A tryptophan on a loop was the most distinctive residue of this site on a bacteriophage head-tail adaptor from Clostridium. Around it lay hydrophobic and acidic side chains from neighboring strands, a helix carrying a threonine and an arginine, and a cluster of aromatic rings near the N-terminus. Every structure and binding effect described here was predicted by computation, and none was measured in a laboratory.

The target sequence was: MFSYFYNKEVYTITKTKVKNDLGQLVESYSKDKSFKADIQSLTEKSMTRTWGRNLEATLEMYTDIALKVDDIVLYNNETYVIEARVNWDSYSIYALKECDINVTK

The starting design, a 67-residue minibinder, was: NEESEEEVAILKNIIKELVKEIKRLTERLKKLKEEGDGDEFEIAIIEHIIAYLIEKLNEALEALANQ

Modelled complex:
Amino acid sequence: MFSYFYNKEVYTITKTKVKNDLGQLVESYSKDKSFKADIQSLTEKSMTRTWGRNLEATLEMYTDIALKVDDIVLYNNETYVIEARVNWDSYSIYALKECDINVTK
Amino acid sequence: NEESEEEVAILKNIIKELVKEIKRLTERLKKLKEEGDGDEFEIAIIEHIIAYLIEKLNEALEALANQ
């Protein structure tokens, strides 16, 4: 419905286990699916009123893609973990916190 | 031209849907506040979404005015 405003490209990140040169299973992060979203900077007022917590998130994301807390996404070459979500009737709102992971794709 | 007419039609529909959703959320907000024991978190969420939708409505109205 309001996807007209979803003009930012975001990727989901998949975590898998792969063997390294020593035969050890290590975690690997790679881009999976792309989707469109509307992304806004969080303001201190927004954080206080909407999320009601001392979150570390710096962005909020509107999309119709179903994601869960602790899922990782890539936006504008930065990785973000979903710190909070609110499901609304036809769209979801996510709080995104910067994270430091290496994406191998 | 046809591209401009298509964009105008899209924008008018988006504006219509934004107004409808803002109205729906405003009525829900009113009922929650009248209950006297409405969830403060739900009230804050609805107020935030209404503000977001009003911002998007203004963006759509500006885009329409520029057609």
């Amino acid at each position: 419905m309001f996807s007209y405003f979803y003009n930012k490209e975001v990727y989901t990140i998949t975590k898998t286990k792969v063997k390294n040169d020593l035969g050890q299973l290590v975690e690997s992060y790679s881009k999976d699916k792309s989707f469109k979203a509307d992304i806004q900077s969080l303001t201190e007022k927004s954080m206080t009123r909407t999320w009601g917590r001392n979150l570390e998130a710096t962005l909020e994301m509107y999309t119709d893609i179903a994601l869960k807390v602790d899922d990782i996404v890539l936006y504008n070459n930065e990785t973000y973990v979903i710190e909070a979500r609110v499901n609304w009737d036809s769209y979801s709102i996510y709080a995104l916190k910067e994270c430091d992971i290496n994406v191998t794709k | 031209n046809e591209e401009s007419e298509e964009e105008v039609a899209i924008l008018k529909n988006i504006i219509k849907e934004l107004v409808k959703e803002i109205k729906r959320l405003t009525e829900r907000l009113k009922k929650l506040k009248e209950e006297g024991d409405g969830d403060e978190f739900e009230i804050a969420i609805i107020e935030h979404i209404i503000a977001y939708l009003i911002e998007k409505l203004n963006e759509a109205l500006e885009a329409l005015a520029n057609q």

The binder's first helix ran along the target's M1, F2, Y4 and F5 and reached toward the loop bearing W88 and D89. Its second helix also met W88, and crossed the strands that carry D38, E60 and Y62. Each mutant was made from the baseline, the best design up to that point, and compared with it. Substitutions always refer to the binder.

The first mutant, E7S, shortened a glutamate in the first helix that hydrogen-bonded to the target's Y4. Predicted binding was essentially unchanged. The serine made no steady contact with the target, which suggested that the hydrogen bond had contributed little, as is common when water can satisfy both partners. The starting design remained the baseline.

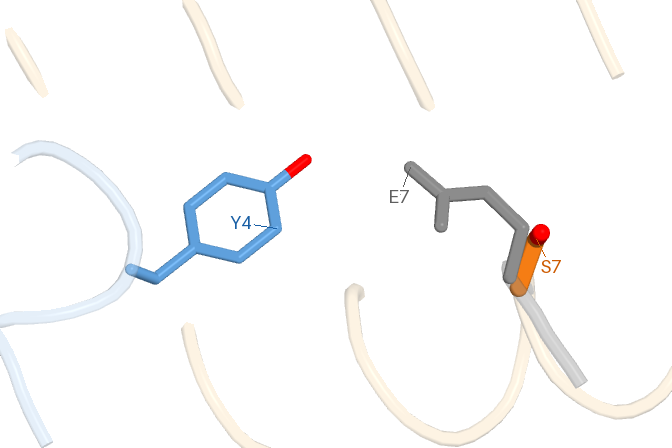
E7S beside the target's Y4, with the old side chain in gray, the new one in orange and target residues in blue. Each close-up shows one of several predicted models, with close polar atoms joined by dashes; only those that persist from model to model count as bonds in the text.

I10M+K56G altered both helices. The binder's I10 had rested against the target's Y4, while its K56 lay along F5 and formed a salt bridge with D38. The pair was predicted to impair binding severely and was dropped. The mutant could not be placed on the target with confidence, so no new contacts could be read. Glycine removes everything the lysine offered and tends to destabilize a helix, making it a plausible culprit, but this mutant alone could not separate the substitutions.

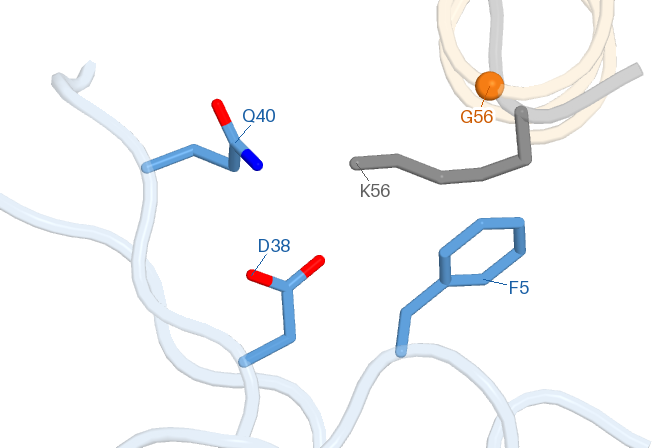
K56G with the target's F5, D38 and Q40.

I10L exchanged the isoleucine lying against the target's Y4 for its isomer. The change was computed to be neutral, and the baseline kept I10. Leucine met the same ring, so this contact apparently accepted either branching pattern in a hydrocarbon side chain of that size.

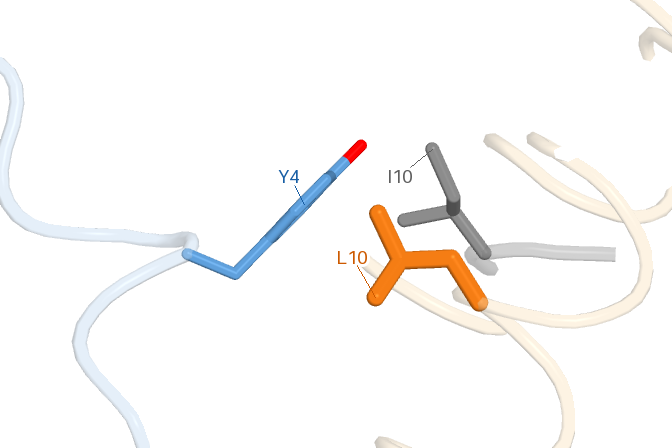
I10L next to the target's Y4.

K56Y put an aromatic ring in place of the lysine that touched the target's F5 and paired with D38. It was computed to be unfavorable and was not kept. The tyrosine lay against both residues and hydrogen-bonded to D38, but the binder's Y52 no longer packed against that aspartate, and its R28 left the target's W88. A neutral hydrogen bond was probably an incomplete replacement for a salt bridge.

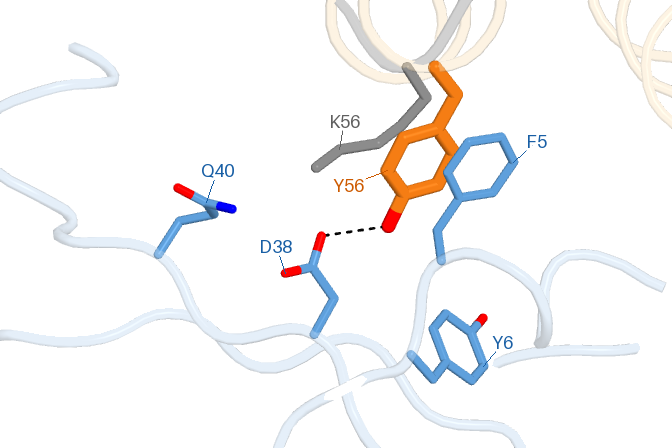
K56Y among the target's F5, Y6, D38 and Q40.

I45Q+I49A replaced neighboring isoleucines on one face of the second helix. I45 had touched the target's T50, V86 and W88, and I49 had sat among W88, Y91 and I93. Together the substitutions were predicted to diminish binding, and both isoleucines stayed. Glutamine still reached V86 and W88, whereas alanine reached only W88. A polar amide on a greasy surface and a gap beside Y91 and I93 could each have been costly.

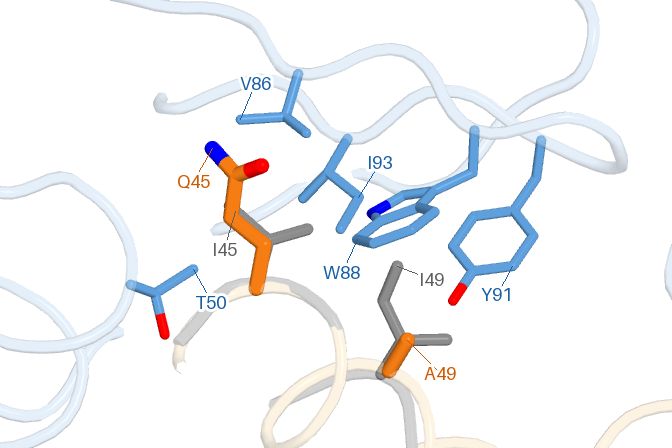
I45Q+I49A facing the target's T50, V86, W88, Y91 and I93.

In K56T, a short, hydroxyl-bearing residue took over from the lysine that spanned the target's F5 and D38. A large loss of binding was predicted, so the lysine was retained. No reliable bound arrangement emerged. Threonine has neither the reach nor the charge of lysine, and the result showed that a change at position 56 alone could be enough to unsettle the modelled complex.

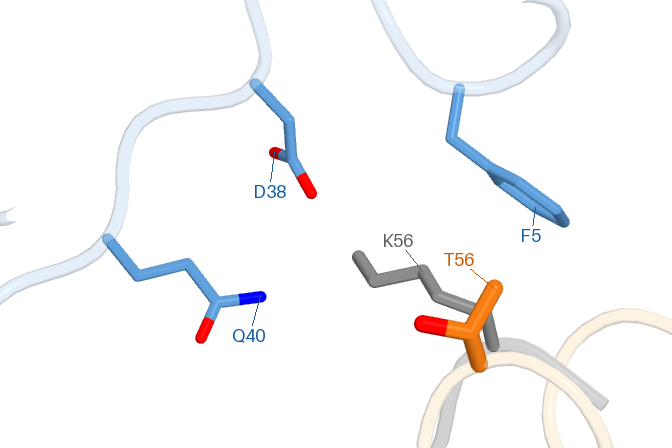
K56T near the target's F5, D38 and Q40.

K56I offered a purely hydrophobic side chain at the same position between the target's F5 and D38. This was computed to be strongly unfavorable, and the baseline stood. Isoleucine preserved the contact with F5 but had nothing for D38, and the binder's Y52 also lost its packing against that residue. Covering the phenylalanine was evidently insufficient. Among the replacements tried, tyrosine, which could still hydrogen-bond to D38, had cost least, pointing to the aspartate's need for a partner.

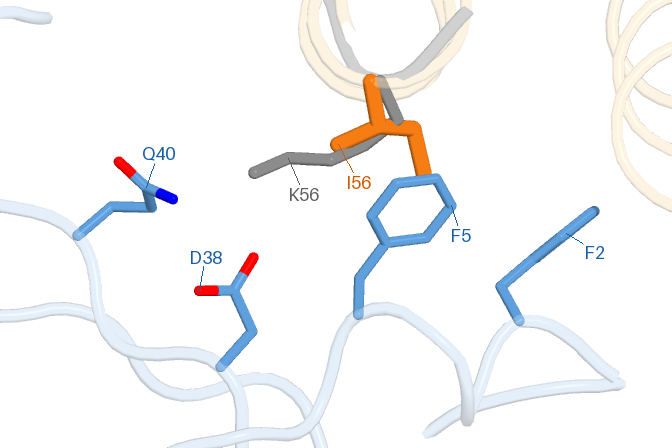
K56I with the target's F2, F5, D38 and Q40.

E47A removed a second-helix glutamate that formed a salt bridge with the target's R49. The prediction hardly moved, and E47 stayed in the baseline. Alanine had no lasting contact with the target. Salt bridges were therefore not all alike: this one may have been exposed enough for water to take its place, and alanine's liking for helices may have offset any loss.

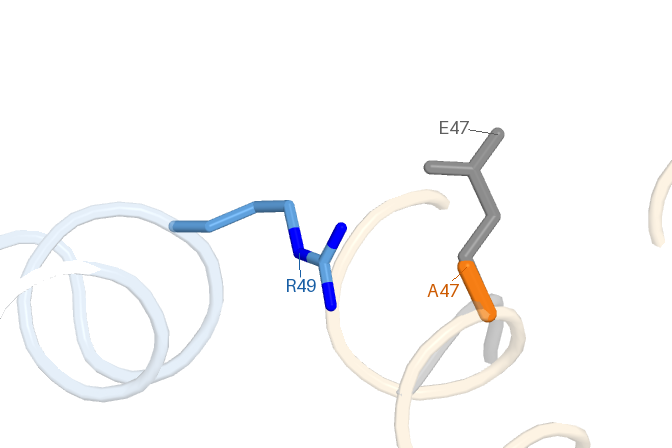
E47A opposite the target's R49.

I14M+A44T changed an isoleucine that lay against the target's Y4 and F5, along with an alanine that only grazed R49 and T50. The combination was predicted to impair binding and was set aside. Methionine kept both aromatic partners, and threonine settled against T50, so the contacts did not explain the loss. Methionine's flexibility or threonine's poorer fit to a helix might have been responsible.

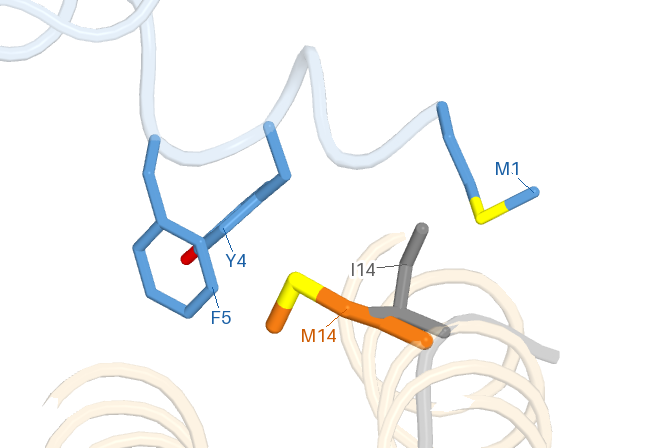
I14M beside the target's M1, Y4 and F5.

E21I made a hydrophobic residue of the first-helix glutamate that leaned on the target's F2. Its computed effect was negligible, and it was not carried forward. Isoleucine touched F2 and also Y91, but the contacts around the target's W88 shifted: the binder's R28, I45 and I46 came away from it as L53 moved in. Gains in one place may have canceled losses in another.

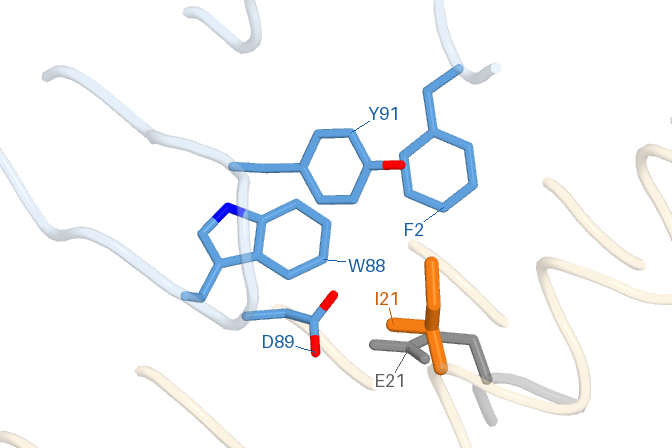
E21I among the target's F2, W88, D89 and Y91.

L53S swapped a second-helix leucine that rested on the target's F2 for a small polar residue. It was predicted to improve binding and became the new baseline. Serine still touched F2, and the binder's Y52 now did too. The binder's L18 gained a contact with the target's M1, while its E21 moved from F2 to M1. The likely benefit was space: with less bulk at position 53, the target's N-terminal residues could settle differently against both helices.

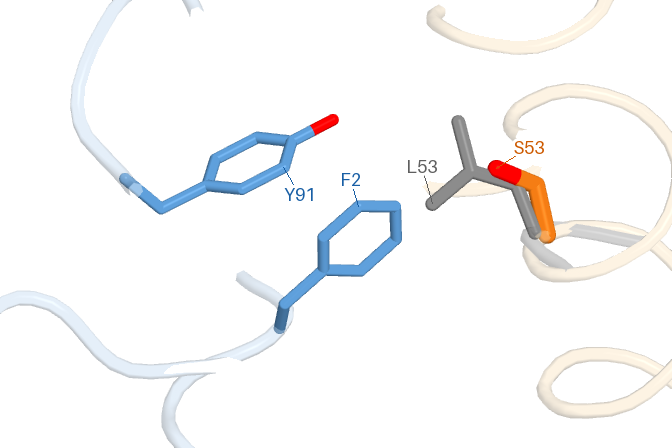
L53S with the target's F2 and Y91.

On this baseline, I45Q was tested alone, replacing an isoleucine that now lay against the target's V86 and W88. The substitution was computed to be unfavorable and was discarded. Glutamine touched T50 but had left both hydrophobic partners. This suggested that position 45 needed a nonpolar side chain, and that I45Q could have accounted for some of the earlier loss with I49A.

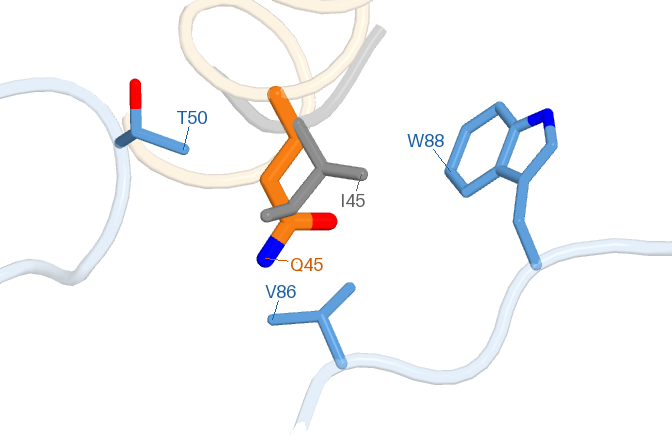
I45Q near the target's T50, V86 and W88.

L18I moved the branch point of a first-helix leucine nestled among the target's M1, F2 and F5. Binding was predicted to stay about level, so L18 remained. Isoleucine held on to M1 and F5 and gave up F2, which the binder's K56 picked up. That exchange may have compensated for the altered shape.

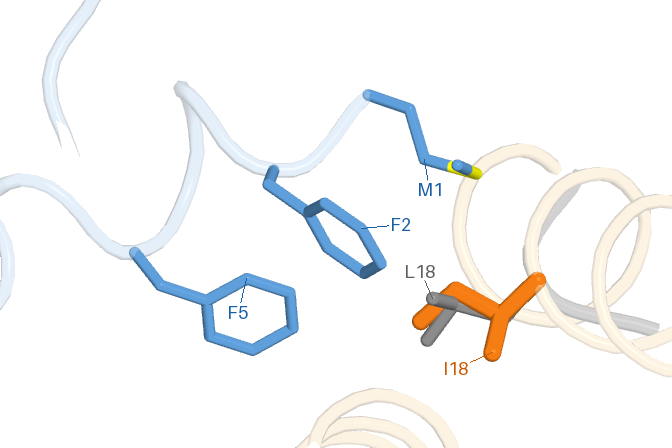
L18I among the target's M1, F2 and F5.

H48L replaced a second-helix histidine that both lay against and hydrogen-bonded to the target's T50 and E60. No appreciable change was computed, and the baseline kept its histidine. Leucine could form neither bond, but it packed against T50 and I93. The position seemed to straddle polar and nonpolar surface, so that hydrophobic contact could stand in for hydrogen bonding.

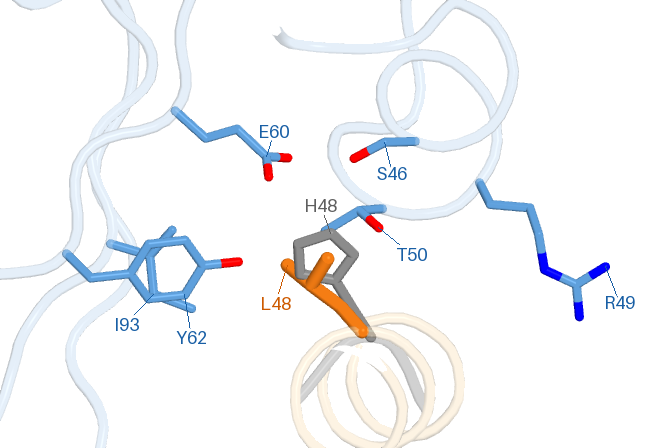
H48L with the target's S46, R49, T50, E60, Y62 and I93.

L18F+E47M enlarged the leucine among the target's M1, F2 and F5 and replaced a glutamate that, in this baseline, had no steady partner. The mutant was predicted to diminish binding sharply, and neither substitution was adopted. Phenylalanine touched the same residues as leucine, and methionine found no regular contact. Elsewhere, the binder's I14 lost F5, its Y52 lost its packing on D38, and its S53 lost F2. The larger ring may have wedged the surfaces apart. That reading fitted the earlier tolerance for E47A, although L18F was never tested alone.

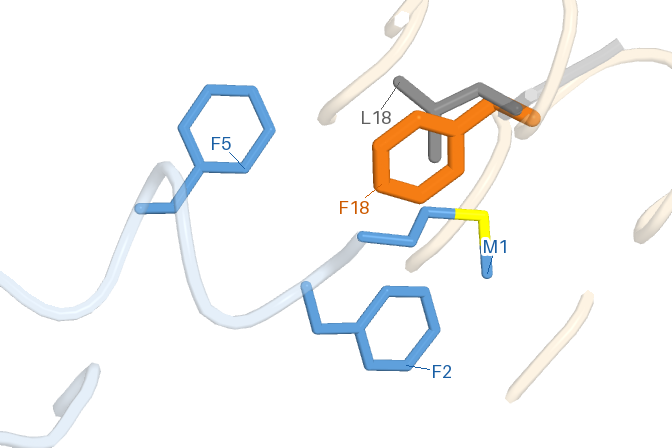
L18F against the target's M1, F2 and F5.

I46Y+E55Q changed an isoleucine that touched the target's W88 and a glutamate that hydrogen-bonded to Q40, both in the second helix. The pair was predicted to boost binding and joined L53S in the baseline. Tyrosine lay against W88, and glutamine kept the bond to Q40. The binder's E47 regained its salt bridge with R49, its I49 touched Y91 and its K56 touched F2, while its R28 left W88. An aromatic ring offers tryptophan a broad surface, and glutamine removes a negative charge near the target's acidic strands. Either could have helped, and the credit could not be divided.

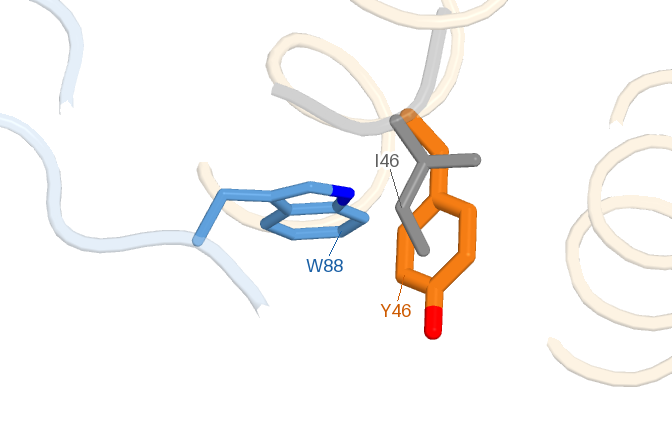
I46Y beside the target's W88.

I45Q was then made with Y46 next door, again replacing the isoleucine against the target's V86 and W88. Impaired binding was predicted, and the isoleucine stayed. Glutamine only brushed T50, V86 and W88, and the binder's F41 gained contacts with the target's T50, W51 and G52 without making up the difference. The neighboring tyrosine apparently had not relieved the need for hydrophobic contact at position 45.

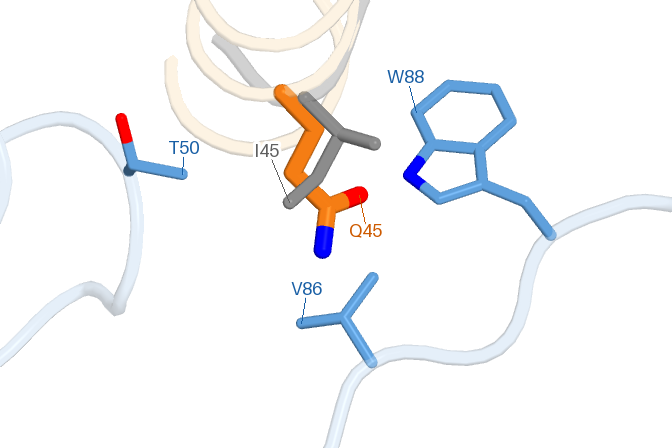
I45Q with the target's T50, V86 and W88.

The best design overall carried I46Y+L53S+E55Q. It was predicted to bind far better than the starting design, with a confidently modelled interface.

Its sequence was: NEESEEEVAILKNIIKELVKEIKRLTERLKKLKEEGDGDEFEIAIYEHIIAYSIQKLNEALEALANQ

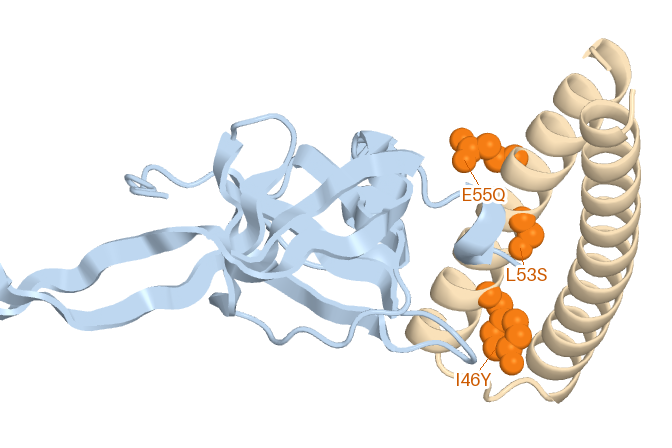
The final complex, with the target in pale blue, the binder in pale orange and the side chains that differ from the start as orange spheres.

Taken together, the predictions favored a binder that covered both of the target's aromatic patches and gave D38 a partner. The clearest preference was for lysine at binder position 56, long enough to lie along the target's F2 and F5 and charged to pair with D38. The binder's Y52 also engaged D38, and its R24 paired with D89, though neither was varied. Around the target's V86, W88, Y91 and I93, the favored arrangement was isoleucine at binder positions 45 and 49 and tyrosine at 46, the tyrosine supported only in combination with glutamine at 55, opposite Q40. Against the target's F2, Y4 and F5, medium-sized aliphatic residues at binder positions 10, 14 and 18 were suitable, with a small serine preferred to leucine at 53.

Binder positions 7, 21, 47 and 48 tolerated the loss of their charged or hydrogen-bonding groups with little predicted effect. The predictions argued against uncharged and especially short residues at 56, glutamine at 45 and, less certainly, a bulky aromatic ring at 18.